# Side-chain replacements in a nanobody designed against a Sphingomonas diguanylate cyclase

Target, a diguanylate cyclase from an unclassified Sphingomonas (possibly a single domain): MTIRQPRWAFHAVPSASASGLWECDLATEQLIWSDGVYDLFGLPRGVAIDRAATLAQYVPESRIAMECHRVAAIRDKTGFTVDAQIRVDGAVRWIRIAAHVECIDGAAVRLRGAKYDVTLERSLIAA

Starting nanobody (VHH): EVQLVESGGGLVQAGGSLRLSCAASGFTFSSSNFYWYRQAPGKEREWVAAILSDGGTAYADSVKGRFTISRDNSKNTVYLQMNSLKPEDTAVYYCNVLIIGGGRPPADYWGQGTQVTVSS

Co-folded model of the target and the binder:
């Protein structure tokens, strides 16, 4: 079954620089982060990444929304973009998560994407 | 072998209630996220609700406040309590799990569905 999702946000590559790039192997759920994503999550660069631990940094409503978008994208072999709140050193930060599904021989093998700090953008909207 | 078996569907008058069950087997239930979808005749399947392994829940706007998803890890069962049913809720309801990280490509599993019919 295919879930229809809008793709307009994904094909518009952001003009602002990404905080960093990331990948997720879908057979193992192993994550690879560029230095900017470590910085965004407040983790020492290069430490082993535990996906479950990084999920715990998400505010609960954001974690649920992100996981639901991720599942739909993997099922449909498409992509997603979602804004989410994470906690870093007791403070809340807005991030934008963009990803697409890489396929080999019709099988989904990896998520690849970027994460952005959008805290300033979100504060301007709220003002 | 992964299996999802839905039950609890039926015919109910508008304003009524039903509770759907999804019995799961063949994988680690407690670490999995579960989803309910529904499909009306001639329409695409649409997401209804989600429950994560930590108990977090989310709902489609069309069912918020009326439907409640829950899980019982001791019975390997996911539930969908549907209250204040409307004719628009008429559909086949499907339980779904997408297993990721099992040492193989993501594997998408669906139950065979249970019919819910809401008469006016």
């Amino acid at each position: 079954m295919t879930i229809r999702q809008p793709r307009w946000a994904f094909h518009a590559v952001p003009s602002a620089s990404a905080s960093g790039l990331w990948e997720c192997d879908l057979a193992t759920e192993q994550l690879i982060w560029s230095d900017g994503v470590y910085d965004l999550f407040g983790l020492p660069r290069g430490v082993a990444i535990d996906r479950a631990a990084t999920l715990a940094q998400y505010v609960p409503e954001s974690r649920i929304a992100m996981e639901c978008h991720r599942v739909a994208a993997i099922r449909d072999k498409t992509g997603f973009t979602v804004d989410a709140q994470i906690r870093v050193d007791g403070a809340v930060r807005w991030i934008r998560i963009a990803a697409h599904v890489e396929c080999i021989d019709g099988a989904a093998v990896r998520l690849r994407g970027a994460k952005y700090d959008v805290t300033l953008e979100r504060s301007l909207i709220a003002a | 072998e992964v299996q999802l078996v839905e039950s609890g569907g039926g015919l109910v008058q508008a304003g009524g209630s039903l509770r759907l069950s999804c019995a799961a087997s063949g994988f680690t239930f407690s670490s999995s996220n579960f989803y309910w979808y529904r499909q009306a005749p001639g329409k695409e399947r649409e997401w209804v609700a989600a429950i994560l392994s930590d108990g977090g829940t989310a709902y489609a706007d069309s069912v918020k406040g009326r439907f409640t998803i829950s899980r019982d890890n001791s019975k390997n069962t996911v539930y969908l309590q549907m209250n204040s049913l409307k004719p628009e809720d008429t559909a086949v309801y499907y339980c779904n799990v997408l297993i990721i990280g099992g040492g193989r490509p993501p594997a998408d599993y669906w139950g065979q569905g249970t019919q819910v019919t809401v008469s006016s």

The site combined a helical surface, running from target Arg63 to Arg75, with a loop bearing Leu26 and Ala27 and the strand residues Glu29, Ala107 and Ala108. In the starting complex, the binder's CDR2 lay near target Arg63 and Ile64, CDR1 met Val71, and CDR3 reached from Arg75 to the loop. Numbering is sequential along each chain and follows no antibody scheme.

All structures and outcomes were computational predictions, and none was confirmed by experiment. Each step was made from, and compared with, the best design so far, called the parent.

## 1. Leucine 98 to methionine

Predicted binding moved sharply downward from the parent's after replacement of leucine 98 with methionine. In CDR3, Leu98 had rested against target Val71 and Ile74, a hydrophobic patch suited to its branched side chain. Methionine is also nonpolar, though longer and more flexible. The variant could not be placed reliably on the target, so its contacts offered no explanation, and the parent was kept.

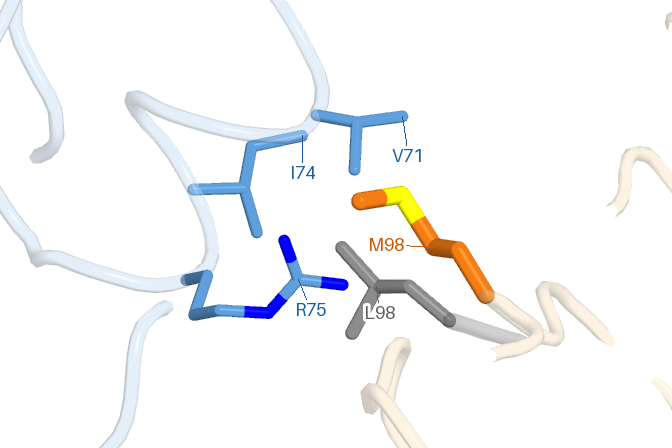
Leucine 98 to methionine, overlaid on the parent's pose, with the old side chain in gray, the new one in orange, and target Val71, Ile74 and Arg75 in blue. Dashes in these pictures mark polar contacts in a single prediction; the description keeps to bonds found in a majority of the models.

## 2. Aspartate 108 to tyrosine

The aspartate 108 to tyrosine mutant looked like a large setback in the prediction. Asp108, in CDR3, had lain against target Arg75 and formed a salt bridge with it. Tyrosine removed the charge and added bulk, either of which might explain why no dependable complex emerged.

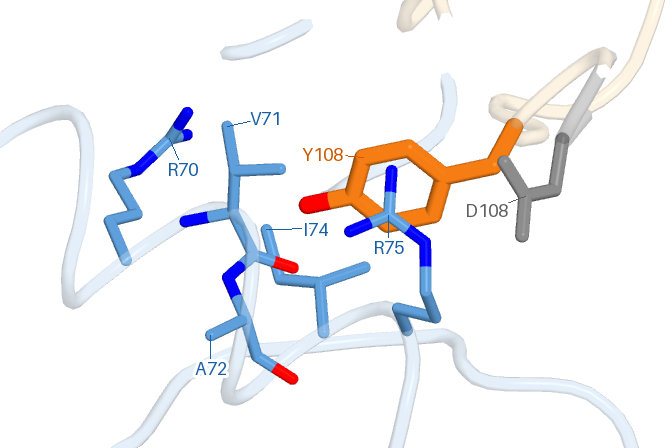
Aspartate 108 to tyrosine, overlaid on the parent's pose near target Val71, Ile74 and Arg75.

## 3. Aspartate 54 to glutamate

After the change of aspartate 54 to glutamate, the nanobody was predicted to bind far more loosely. Asp54, in CDR2, had formed a salt bridge with target Arg63, whereas the variant's placement was uncertain. Glutamate keeps the charge but carries it one methylene farther out, suggesting that this pairing depended on reach.

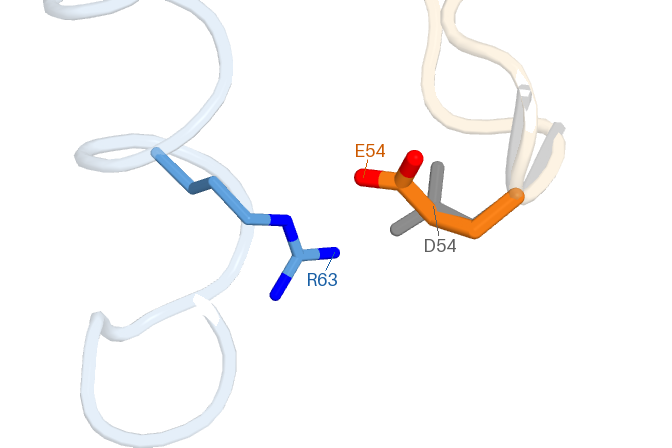
Aspartate 54 to glutamate, superimposed on the parent beside target Arg63.

## 4. Arginine 104 to leucine

Changing arginine 104 to leucine rendered the binder much less potent in predicted binding. This CDR3 arginine had only grazed target Leu26 and Ala27, yet the variant had no well-defined binding mode. Such light contacts did not explain the loss, although an effect on loop shape or charge was possible.

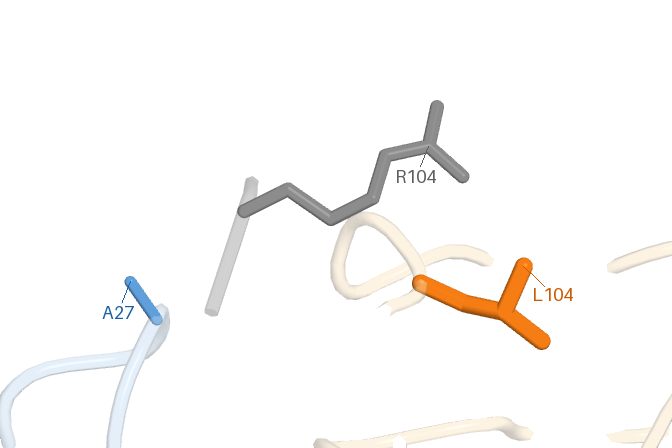
Arginine 104 to leucine, overlaid on the parent's pose near target Ala27.

## 5. Isoleucine 100 to aspartate

Once isoleucine 100 was changed to aspartate, the modelled interaction weakened greatly. Ile100, in CDR3, had packed against target Leu26 and Glu29. The variant gave no trustworthy arrangement, but in the old one aspartate would have offered the leucine little nonpolar surface and brought a like charge toward the glutamate.

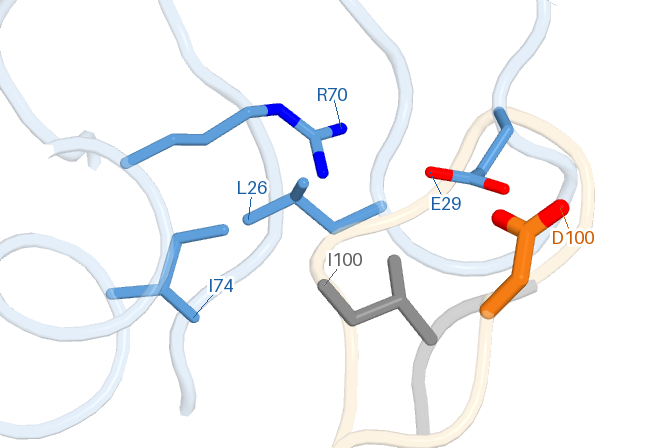
Isoleucine 100 to aspartate, superimposed on the parent among target Leu26, Glu29, Arg70 and Ile74.

## 6. Threonine 57 to alanine and leucine 98 to methionine

With threonine 57 changed to alanine and leucine 98 to methionine, computed binding fell far below the parent's. Thr57, in CDR2, had merely brushed target Ile64, while Leu98 had covered target Val71 and Ile74. As in step 1, the complex was poorly defined, so Ala57 did not rescue Met98. The starting design remained the parent.

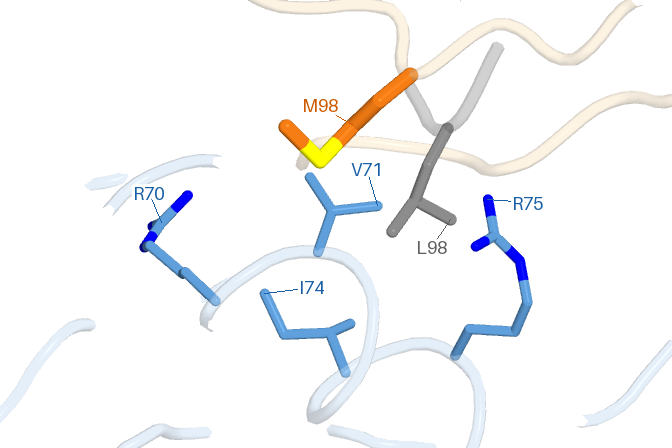
Leucine 98 to methionine, overlaid on the parent's pose near target Arg70, Val71, Ile74 and Arg75.

## 7. Phenylalanine 34 to methionine and threonine 57 to alanine

The mutant combining phenylalanine 34 to methionine with threonine 57 to alanine looked like an improvement in predicted binding. Position 34, in CDR1, made no consistent target contact before or after, and position 57 stayed in marginal contact with target Ile64. These contacts did not explain the gain, and neither replacement could be credited alone. Both were carried forward in the new parent.

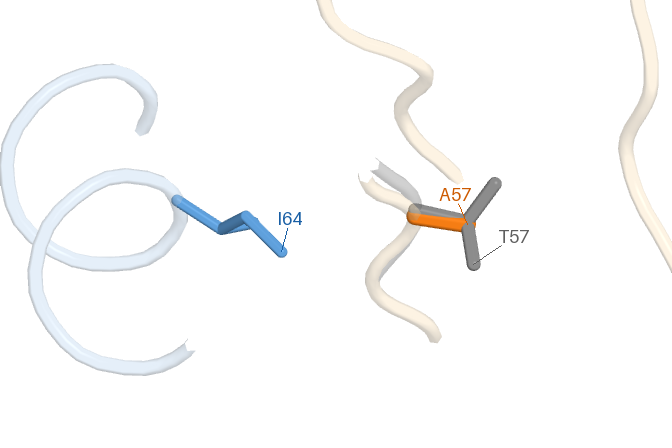
Threonine 57 to alanine beside target Ile64.

## 8. Alanine 50 to serine

After the change of alanine 50 to serine, the nanobody was expected to bind much more loosely. Ala50, in CDR2, had lightly touched target Cys68, and the variant could not be positioned with confidence. The added hydroxyl may have lacked a hydrogen-bond partner, though the contacts did not establish this.

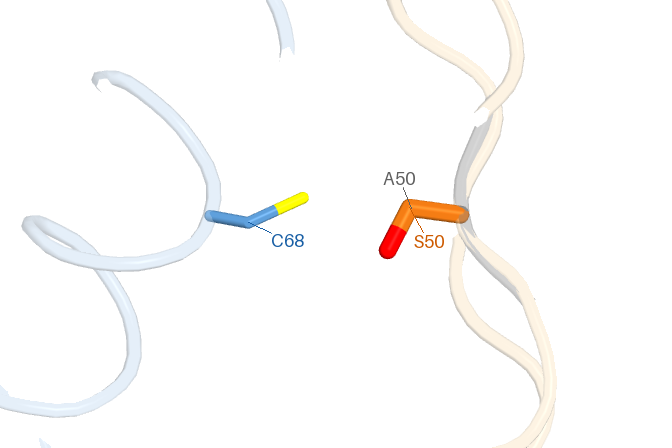
Alanine 50 to serine, superimposed on the parent beside target Cys68.

## 9. Leucine 98 to tyrosine

Changing leucine 98 to tyrosine made the nanobody a far weaker binder in the prediction. Leucine's packing against target Val71 and Ile74 gave way to an uncertain complex. A rigid ring with a polar tip was probably a poor fit for this small aliphatic patch.

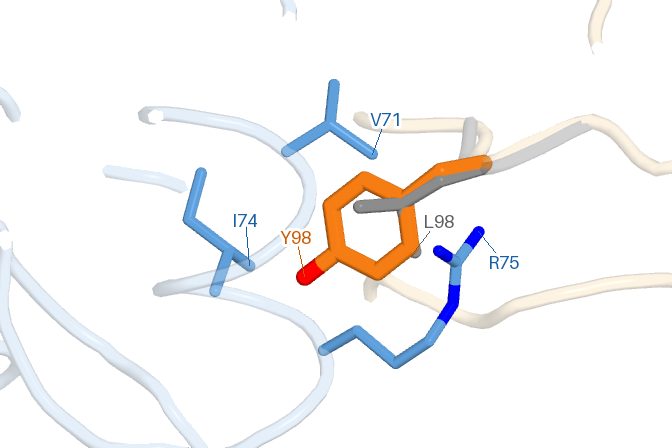
Leucine 98 to tyrosine, overlaid on the parent's pose near target Val71, Ile74 and Arg75.

## 10. Glycine 56 to serine and arginine 104 to tyrosine

Once glycine 56 was changed to serine and arginine 104 to tyrosine, the predicted interaction weakened markedly. In CDR2, Ser56 pressed against target Ile64, which glycine had only skimmed. Tyr104, like the arginine, scarcely reached target Leu26 and Ala27. The contacts did not account for the decline, which could have come from either replacement, and the parent from step 7 was kept.

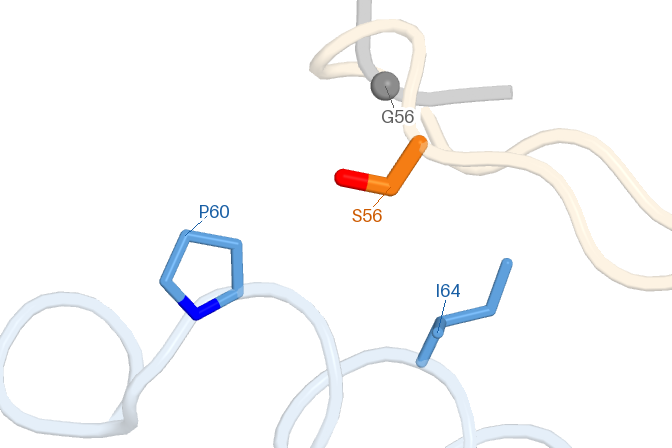
Glycine 56 to serine beside target Pro60 and Ile64.

## 11. Tyrosine 35 to phenylalanine and leucine 52 to phenylalanine

Modelled binding moved steeply downward when tyrosine 35 and leucine 52 were both changed to phenylalanine. Tyr35, in CDR1, had leaned on target Val71, and Leu52, in CDR2, had nestled among target Arg63, Ile64 and Glu67. No reliable placement remained. Loss of the hydroxyl at 35, crowding at 52, or both might have been responsible.

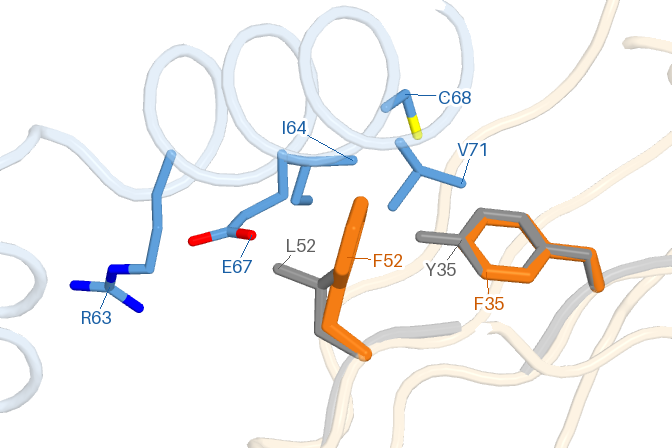
Leucine 52 and tyrosine 35 to phenylalanine, superimposed on the parent near target Arg63, Ile64, Glu67, Cys68 and Val71.

## 12. Leucine 98 to histidine

The leucine 98 to histidine mutant appeared far worse than the parent in predicted binding. Its position on the target was unresolved. The polar imidazole was presumably a poor substitute for leucine against target Val71 and Ile74, whose side chains offer no hydrogen bonds.

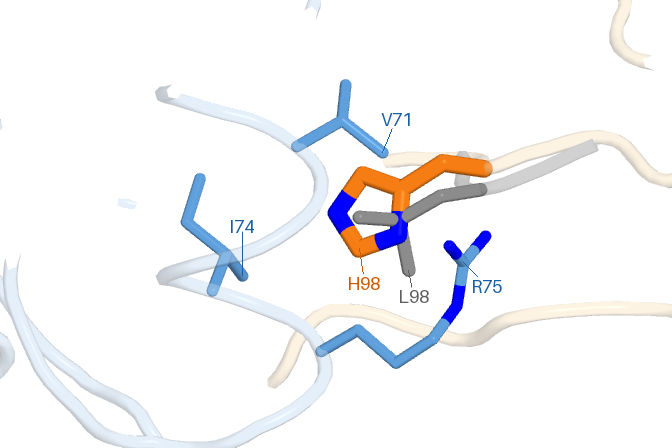
Leucine 98 to histidine, overlaid on the parent's pose near target Val71, Ile74 and Arg75.

## 13. Aspartate 54 to asparagine and aspartate 108 to asparagine

After aspartates 54 and 108 were both changed to asparagine, the nanobody was predicted to bind far less tightly. They had formed salt bridges with target Arg63 and Arg75, respectively, and the variant lacked a credible binding mode. Asparagine nearly preserves aspartate's shape, which pointed to lost charge as the cause, although the two positions were not separated.

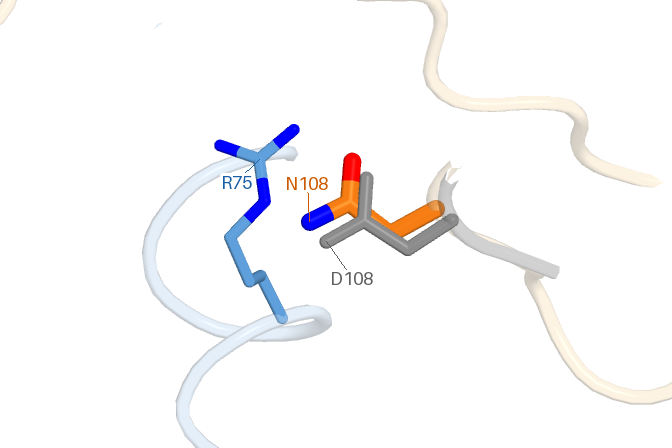
Aspartate 108 to asparagine, superimposed on the parent beside target Arg75.

## 14. Leucine 52 to proline and arginine 104 to aspartate

Changing leucine 52 to proline and arginine 104 to aspartate left the binder much less potent in computed binding. Leu52 had contacted target Arg63, Ile64 and Glu67, and Arg104 had skirted the target loop, but the new contacts could not be assigned. Proline may have distorted the CDR2 backbone, or the charge reversal may have disturbed CDR3.

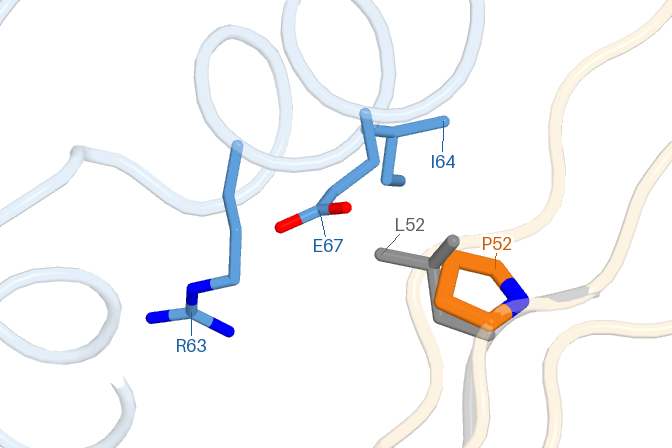
Leucine 52 to proline, overlaid on the parent's pose near target Arg63, Ile64 and Glu67.

## 15. Alanine 58 to glycine

Once alanine 58 was changed to glycine, the predicted interaction strengthened. This CDR2 alanine had packed against target Ile64 in the starting design but only grazed it in the parent, as did the glycine. Added backbone freedom may have helped CDR2 settle, though the contacts showed no cause. Gly58 joined Met34 and Ala57 in the new parent.

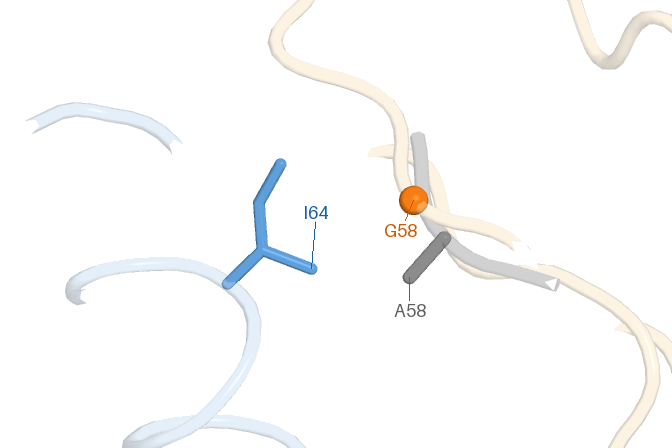
Alanine 58 to glycine beside target Ile64.

## 16. Aspartate 108 to serine

According to the model, binding dropped far below the parent's after the change of aspartate 108 to serine. Serine could not reproduce the salt bridge to target Arg75, and no convincing complex formed. Since a small neutral residue fared poorly here, as bulky tyrosine had, the missing charge was the simplest shared explanation. The parent was retained.

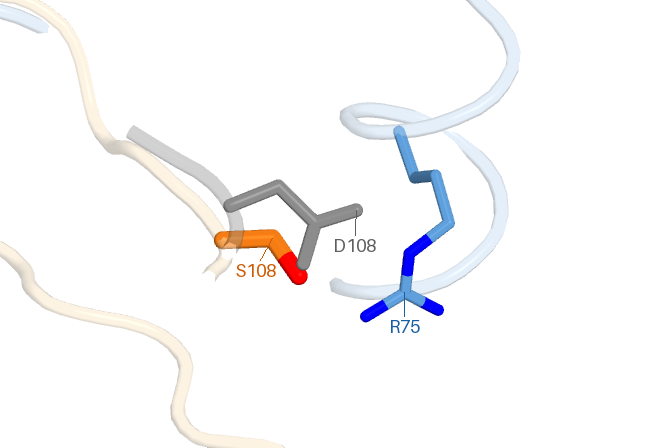
Aspartate 108 to serine, superimposed on the parent beside target Arg75.

## 17. Leucine 98 to methionine

On this parent, the leucine 98 to methionine mutant looked like a gain in predicted binding, and it was kept. Met98 preserved the packing against target Val71 and Ile74 and extended it to Arg75, plausibly through its longer, flexible chain. Binder Pro105 also recovered a contact with target Ala107 seen in the starting design.

The same replacement had fared badly in steps 1 and 6, so its value apparently depended on the surrounding sequence. Ala57 alone had not sufficed, implicating Met34, Gly58 or both.

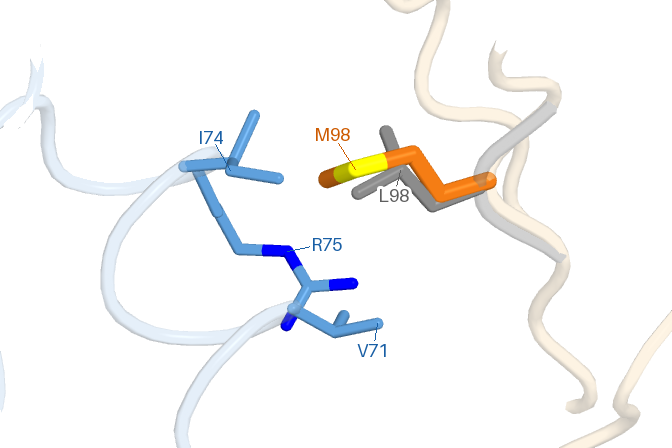
Leucine 98 to methionine beside target Val71, Ile74 and Arg75.

## The final design and what the target wants

Best design overall: EVQLVESGGGLVQAGGSLRLSCAASGFTFSSSNMYWYRQAPGKEREWVAAILSDGGAGYADSVKGRFTISRDNSKNTVYLQMNSLKPEDTAVYYCNVMIIGGGRPPADYWGQGTQVTVSS

This design carried Met34, Ala57, Gly58 and Met98. It was predicted to bind far better than the starting nanobody, and its interface was modelled with confidence.

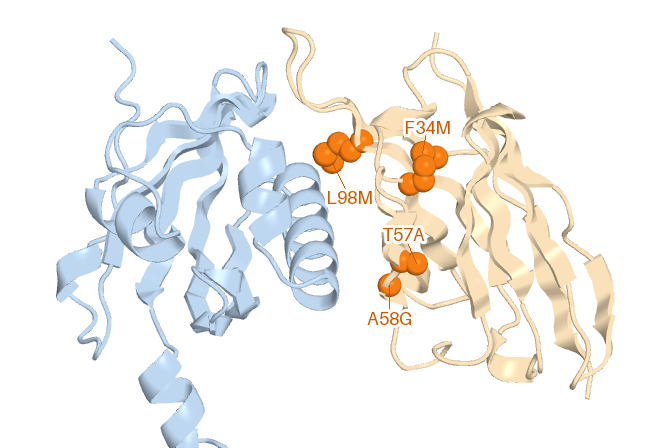
The whole final complex, with the target in pale blue, the binder in pale orange, and side chains that differ from the start as orange spheres.

The predictions favored a binder with an aspartate at each end of the helical site: Asp54 for target Arg63 and Asp108 for target Arg75. The latter arginine also formed hydrogen bonds with binder Tyr37 and Asn96 and lay against Trp110.

Between these anchors, they favored closely fitted, largely nonpolar side chains. Binder Leu52 sat by target Ile64, Trp47 on Cys68, and Tyr35 on Cys68 and Val71, while binder Asn33 added a hydrogen bond to target Glu67. Position 98 called for a nonpolar, nonaromatic residue over target Val71 and Ile74, either leucine or methionine according to context.

At the target loop, binder Gly101 to Gly103 made backbone hydrogen bonds with Leu26 and Ala27. Binder Ile100 packed against target Leu26 and Glu29, Pro105 against Ala107, and Pro106 against Leu26, Ile74 and Ala108. These glycines and prolines were never varied, so their roles rested on the modelled structure alone.

The predictions disfavored neutralizing Asp108, lengthening Asp54, placing an acid at 100 or a polar ring at 98, and every variant that altered Ala50, Leu52 or Arg104. They favored small residues at 57 and 58, the former adopted together with Met34. Light contact with the target was no assurance that a position could be changed freely.